Mutating a minibinder against a Neptuniibacter nucleotidyltransferase domain

The target was a nucleotidyltransferase domain-containing protein from Neptuniibacter, and the sequence used may represent just one domain of it.

Target sequence: MTNQQLAKQLGINTATLLDLQQILSTHLSSKNIVNAFGSRSRGNAKKFSDLDLCITGDSLSYTQLAKIKEELSESDIPIFVEVTQETDLSDSFKQAIKEDFINIPF

The site combined the end of a target helix (L72, S73 and E74), the loop following it (S75 through F80), and another loop carrying K47, F48 and D50. The binder was a helical protein of 86 residues that faced this surface mainly with helices 2 and 3.

Starting binder: MSESEREKIRAEIEELKQEARSAQDHVKNRGPDDDAGDMILKVLKKLRRRVGSEAAKVAYDRLRDGEISIDDALDELLAIIEALLQ

Co-folded model of the target and the binder:
């Protein structure tokens, strides 16, 4: 899937997607996978709704996760990007969102 | 807060004022479309984060949730910046 197709599916512009990908690449490694879930992955998000992300793979410390959240909040990305990691989620919640996953390469 | 820090905060507010005027120009020329909304949200987010403006947080949440129009959010943004520069 191209960045243009991915941005359209998530209901965000390409510049927002590129800014997101740059921040992810700064803080994450090739051992991590990031997936969008929730309303934007299902295609029924309101224009300004949050973007929900799940990080899987290598586990992040509290400090590492906080730095990602901080950089997202200080960036030019207009919407709130909610970031969680898989290891912090209950098994039932992981099952509920897994079918919604759309990969965000970085 | 040191004088150097106060000068940096004022410079941040002046920069954000220019971003807000760009959103205002966009609304004037193109109307209060989704791109204008993105411009306004971006500045409100930065005012909350960099300056600590609680008014900006409230305006951001209301626009995000569809509780105010893009035109009203622009008016609020400009008012917040004016108050911060007084």
């Amino acid at each position: 899937m191209t960045n243009q197709q991915l941005a359209k599916q998530l209901g965000i512009n390409t510049a927002t997607l590129l800014d997101l990908q740059q921040i992810l690449s700064t803080h994450l490694s090739s051992k991590n996978i990031v997936n969008a879930f929730g309303s934007r992955s299902r295609g029924n998000a309101k224009k300004f709704s949050d973007l929900d992300l799940c990080i899987t793979g290598d586990s992040l410390s509290y400090t590492q996760l906080a730095k990602i959240k901080e950089e997202l909040s200080e960036s030019d990305i207009p919407i709130f990007v909610e970031v969680t990691q898989e290891t912090d989620l209950s098994d039932s919640f992981k099952q509920a969102i897994k079918e919604d996953f759309i990969n965000i390469p970085f | 807060m040191s004088e150097s820090e106060r000068e940096k905060i004022r410079a941040e507010i002046e920069e954000l004022k220019q971003e807000a005027r760009s959103a205002q120009d966009h609304v004037k020329n193109r109307g209060p479309d989704d791109d204008a909304g993105d411009m306004i949200l971006k500045v409100l987010k930065k005012l909350r984060r960099r300056v600590g403006s609680e008014a900006a947080k409230v305006a951001y949440d209301r626009l995000r949730d569809g509780e105010i129009s893009i035109d009203d959010a622009l008016d609020e943004l400009l008012a917040i910046i004016e108050a911060l520069l007084q």

Nothing here was measured: every complex was modeled, and every binding outcome is a prediction drawn from those models. All mutations were in the binder, and each mutant was compared with the parent, meaning the best design up to that point.

1. The first mutant combined K42R and I80T. K42, in helix 2, lay against the target's D76 and P78, while the binder's I80, in helix 4, had no steady contact with the target. Predicted binding was improved, and this mutant became the parent. R42 touched D76, and T80 still made no lasting contact. Elsewhere, the binder's L63 met the target's F48, and its D65 formed a backbone hydrogen bond with the target's K46. Arginine may suit the acidic surroundings of D76, but the gain could not be assigned to either mutation alone.

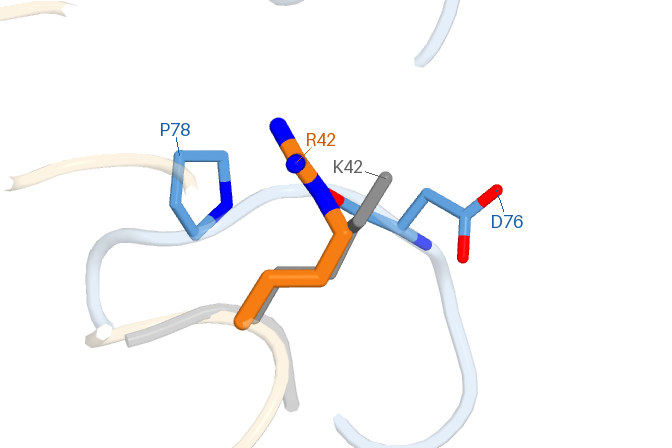
K42R beside target D76 and P78, with the old side chain in gray, the new one in orange and target residues in blue. In every panel, a dashed line is a polar contact in that particular model; the discussion ignores those that don't recur across predictions.

2. D38L replaced a helix 2 aspartate that rested on the target's P78. The mutant was a better predicted binder, and L38 was carried forward. Leucine kept the contact with P78 and also reached the target's F48. A proline ring and a phenyl ring offer a carboxylate little, so a nonpolar side chain was probably the more natural partner. The gain came even though the D65 hydrogen bond disappeared, as did a contact between the binder's I70 and target F48.

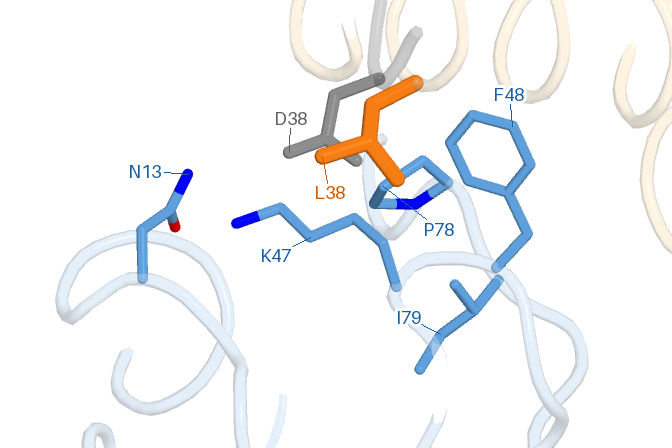
D38L with target K47, F48, P78 and I79.

3. K45E reversed a charge in helix 2. The lysine had donated hydrogen bonds to the backbone of target L72, S75 and I77, with further contacts to S73 and S75. Predicted binding was greatly reduced, and the model could no longer place the binder with confidence. Backbone carbonyls left exposed at the end of a helix make a good nest for a positive amino group. Glutamate cannot donate those bonds and would probably be repelled there.

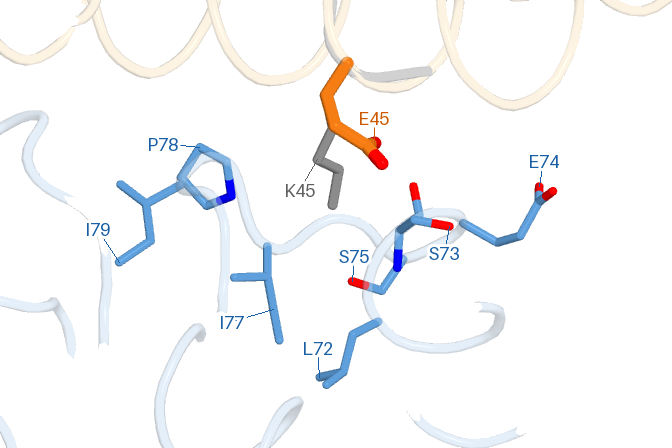
K45E overlaid on the parent's pose, with target L72, S73, S75 and I77.

4. D34E, G37F and R49G changed helix 2 together. D34 had touched the target's K47, G37 had only grazed its F48, and R49 had formed salt bridges with its E70 and E74 and a hydrogen bond with S73. This was a much poorer predicted binder, with no reliable docking arrangement. Phenylalanine may have been too bulky for the space at position 37, and glycine may have loosened the helix at 49, but the mutations' effects could not be separated.

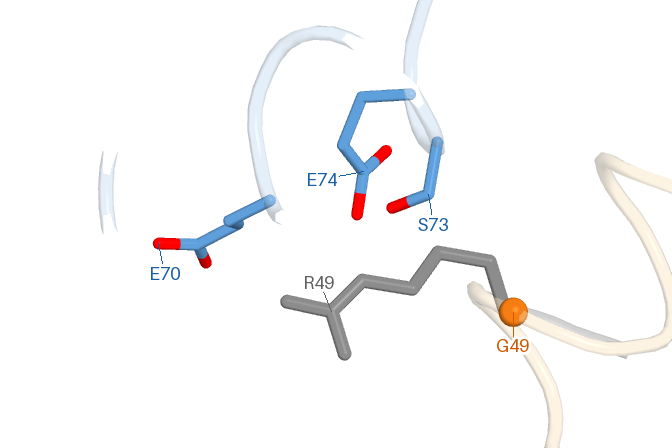
R49G superimposed on the parent's pose, with target E70, S73 and E74.

5. D34E appeared again, now with L38Y and R42G. In the parent, D34 met target K47, L38 lay across F48 and P78, and R42 leaned on D76 and P78. Predicted binding was sharply reduced. E34 still touched K47, and Y38 retained both leucine contacts while adding a hydrogen bond to the backbone of target G11. G42, however, lost D76 and only brushed P78. Removing that side chain and putting glycine in a helix was a plausible cause, although either of the other mutations could have contributed.

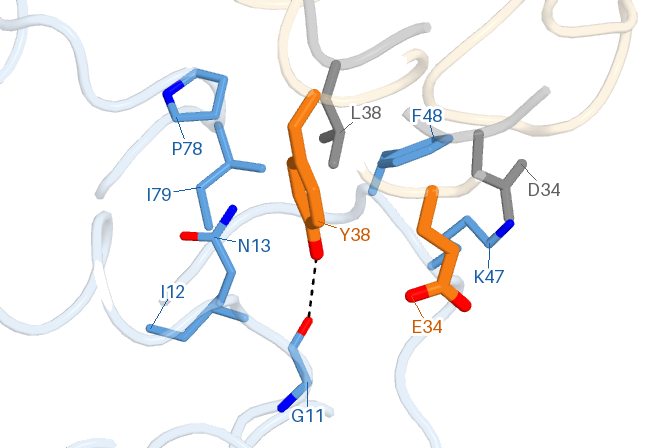
L38Y and D34E near target G11, K47, F48 and P78.

6. L41V shortened a helix 2 side chain that sat against the target's F48. The result was a far poorer predicted binder. Valine still touched F48, while the binder's R49, further along the helix, lost some of its close contact with target E70 and E74. These changes did not clearly explain so large an effect. Valine has less reach than leucine and is less comfortable in a helix, so it may have filled the space beside the ring less well.

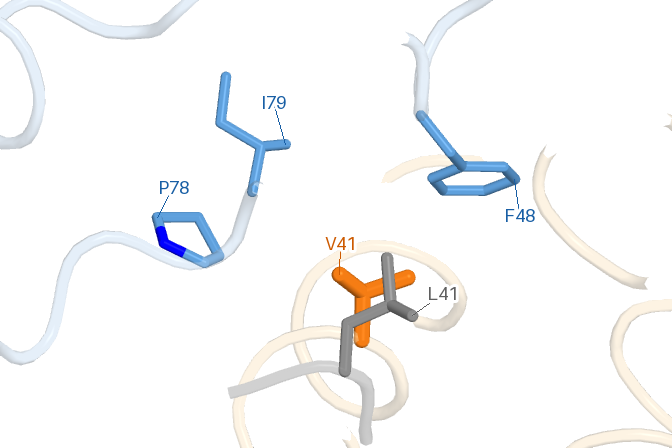
L41V next to target F48, P78 and I79.

7. E67D trimmed an acidic residue in a binder loop, where it had no steady contact with the target. Predicted binding was essentially unchanged, and the parent was retained. D67 did not engage the target either, as might be expected of a swap that preserved the charge away from the interface.

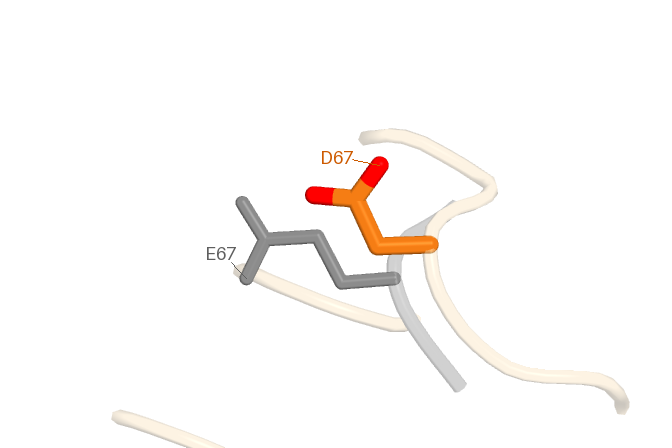
E67D, with no target residue near enough to be shown.

8. L41R put a long, charged side chain in place of the leucine adjoining target F48. Predicted binding was heavily reduced, and the binder's placement became uncertain. Arginine would have brought a charge into a largely nonpolar patch. Taken with L41V, this suggested that position 41 needed both leucine's greasy character and its shape.

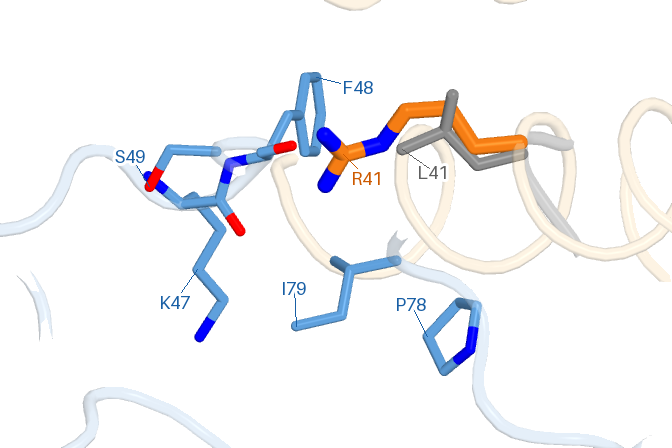
L41R laid over the parent's pose, with target F48, P78 and I79.

9. The next mutant carried L38F in helix 2, with Y60E and L63I in helix 3. L38 had covered target F48 and P78, Y60 had hydrogen-bonded to the backbone of P78 and F80, and L63 had touched F48. It was a much poorer predicted binder, and no trustworthy complex emerged. Glutamate could not have reproduced the tyrosine's ring or its donor hydroxyl, which made Y60E a reasonable suspect. Reshaping both nonpolar partners of F48 might also have been responsible.

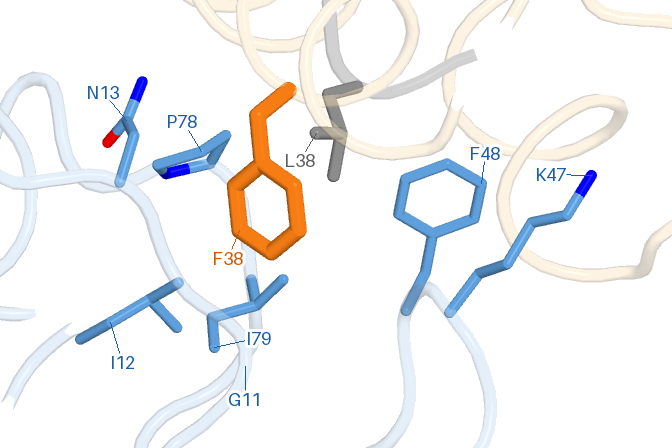
L38F among target K47, F48, P78 and I79.

10. K46S removed a helix 2 lysine that lay alongside the target's D76 and formed a salt bridge with it. Predicted binding was reduced by a wide margin. Serine made no steady contact with the target, and the binder's R49 lost its salt bridges to E70 and E74 and its hydrogen bond to S73. A short, neutral side chain probably had neither the reach nor the charge to hold this acidic part of the loop.

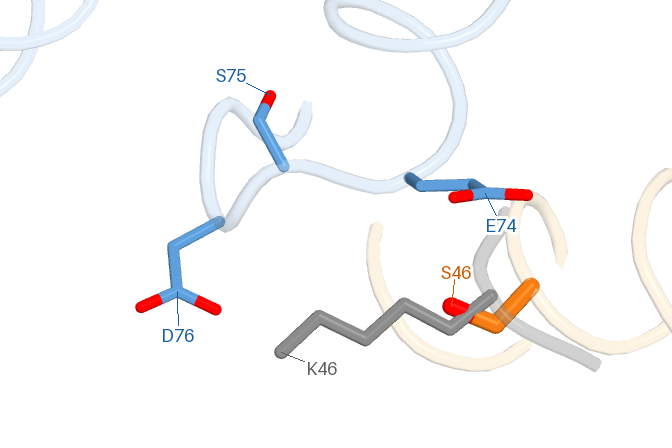
K46S opposite target E74, S75 and D76.

11. K46R exchanged the same lysine, the partner of target D76, for the other long basic residue. The mutant was a poorer predicted binder, though the drop was smaller than with serine. Arginine preserved the salt bridge and even added a hydrogen bond to the backbone of target S75, so the contacts did not account for the loss. Positive charge seemed helpful here, but lysine's smaller tip may have fitted more easily.

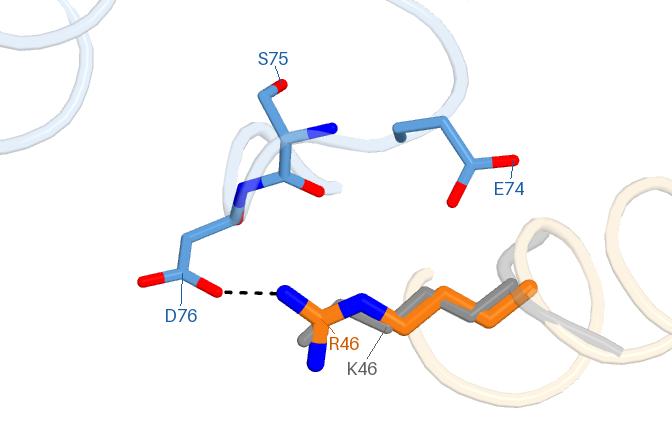
K46R with target E74, S75 and D76.

12. R49A cut back the helix 2 arginine that bridged to target E70 and E74 and hydrogen-bonded to S73. Predicted binding was greatly improved, and the mutant became the new parent. Alanine gave up those polar bonds and simply nestled against S73 and E74. Meanwhile the binder's K45 gained a hydrogen bond to the backbone of target S73 and a contact with P78. A small side chain may have let helix 2 settle closer, seating K45 better, while exposed salt bridges may have been worth little. Alanine also favors a helix, unlike the glycine tried here alongside other mutations in mutant 4.

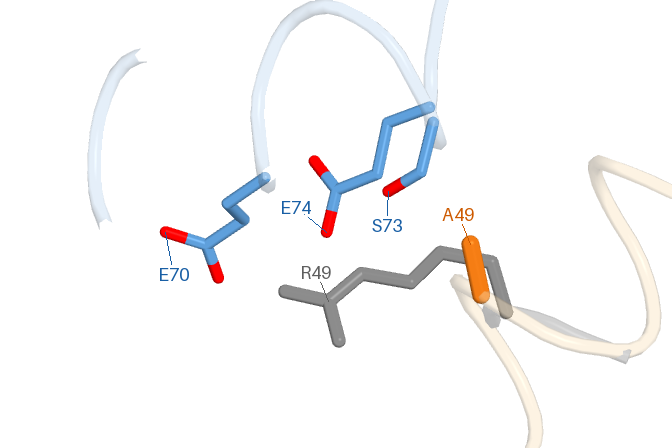
R49A facing target E70, S73 and E74.

13. K8R, R48N and A59S fell in helices 1, 2 and 3, respectively, and none of the original residues had a steady contact with the target. This mutant was a better predicted binder, so all three mutations were kept. The new residues stayed clear of the target too. Among the other binder residues, R50 gained contact with target E74, K46 shifted its packing from D76 to S75, and Y60 regained a hydrogen bond to the backbone of P78. The benefit was probably indirect and could not be traced to any one mutation.

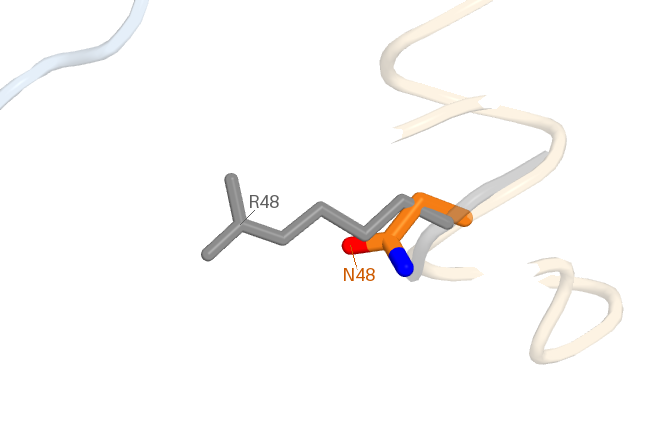
R48N, with no target residue close enough to draw.

14. R42W and R50I replaced two arginines in helix 2. R42 had touched target D76 and P78 and hydrogen-bonded to the D76 backbone, while R50 had bonded to the E74 backbone and formed a salt bridge with D76. Predicted binding was markedly reduced. Tryptophan still hydrogen-bonded to D76 but lost P78, and isoleucine had no lasting contact with the target. The binder's A49 also slipped away from target S73. Taking positive charge away from this acidic stretch was a likely cause, though neither mutation was tested alone.

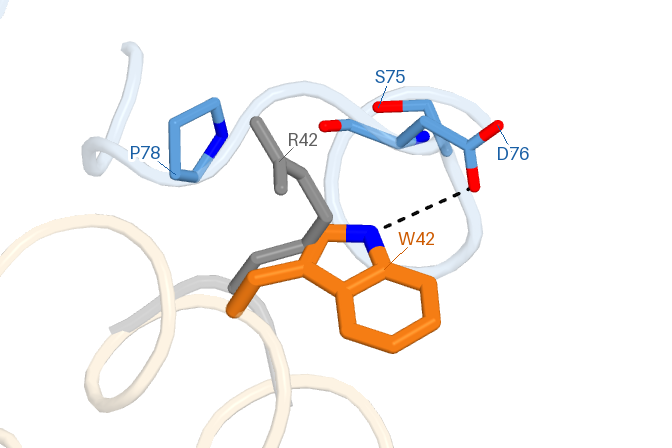
R42W near target S75, D76 and P78.

15. R50G in helix 2 was combined with L63W and R64N in helix 3. R50 had engaged target E74 and D76, L63 and R64 had both rested against F48, and R64 had also formed a salt bridge with the target's D50. The combination was a far poorer predicted binder, for which the model found no convincing position. Lost charge pairing at both ends of the site, a glycine in a helix and a bulky tryptophan beside F48 could each have played a part.

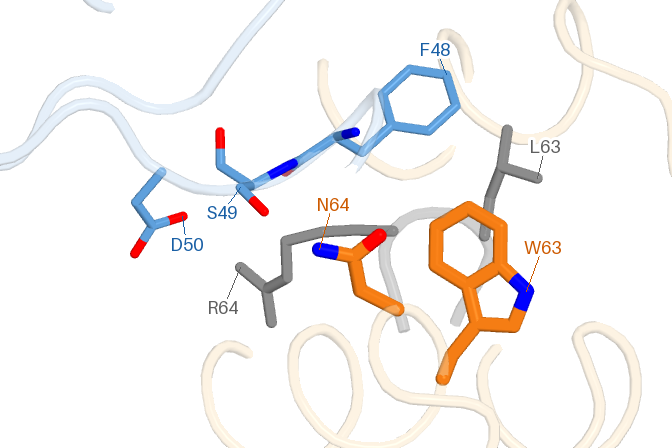
R64N and L63W with target F48, S49 and D50.

16. R64L changed only the helix 3 arginine that lay along target F48 and paired with D50. Predicted binding was strongly reduced. Leucine maintained contact with F48 but could not form the salt bridge, and the binder's Y60 lost its packing against target I79 and F80. The charge pair probably helped hold helix 3 in place, something nonpolar contact alone did not achieve.

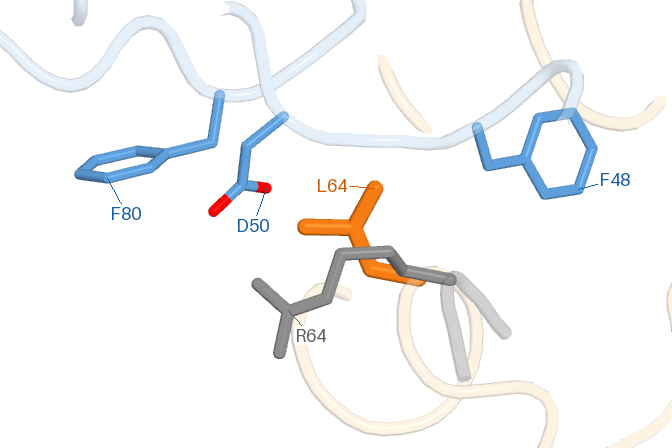
R64L beside target F48, D50 and F80.

The best design overall was mutant 13, which carried K8R, D38L, K42R, R48N, R49A, A59S and I80T. It was a far better predicted binder than the starting design, and its interface was modeled with confidence.

Final binder: MSESERERIRAEIEELKQEARSAQDHVKNRGPDDDAGLMILRVLKKLNARVGSEAAKVSYDRLRDGEISIDDALDELLATIEALLQ

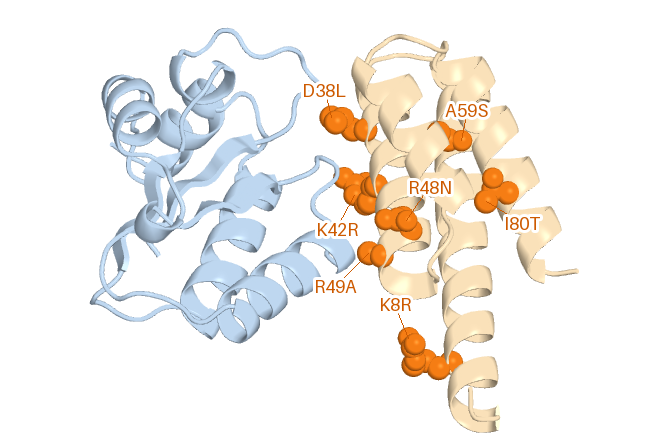
The whole final complex, with the target in pale blue, the binder in pale orange and side chains that differ from the start as orange spheres.

For this target, the predictions favored a nonpolar patch flanked by well-placed positive charges. Binder leucines at 38, 41 and 63 surrounded the target's F48, with L38 also covering P78. On one side, the binder's K45 donated hydrogen bonds to the backbone at the end of the target helix, K46 paired with D76, and a small alanine at 49 sat against S73 and E74. On the other, the binder's R64 paired with the target's D50. The binder's R42 and R50 near the acidic stretch, and its Y60 along the P78 to F80 backbone, also looked worth keeping, although they, like L63, were changed only in combination.

The models argued against valine or arginine at binder position 41, an acid at 38 or 45, serine or even arginine at 46, and leucine at 64. They also disfavored the long arginine at 49 despite its salt bridges, so a close fit appeared to matter more there than extra polar bonds.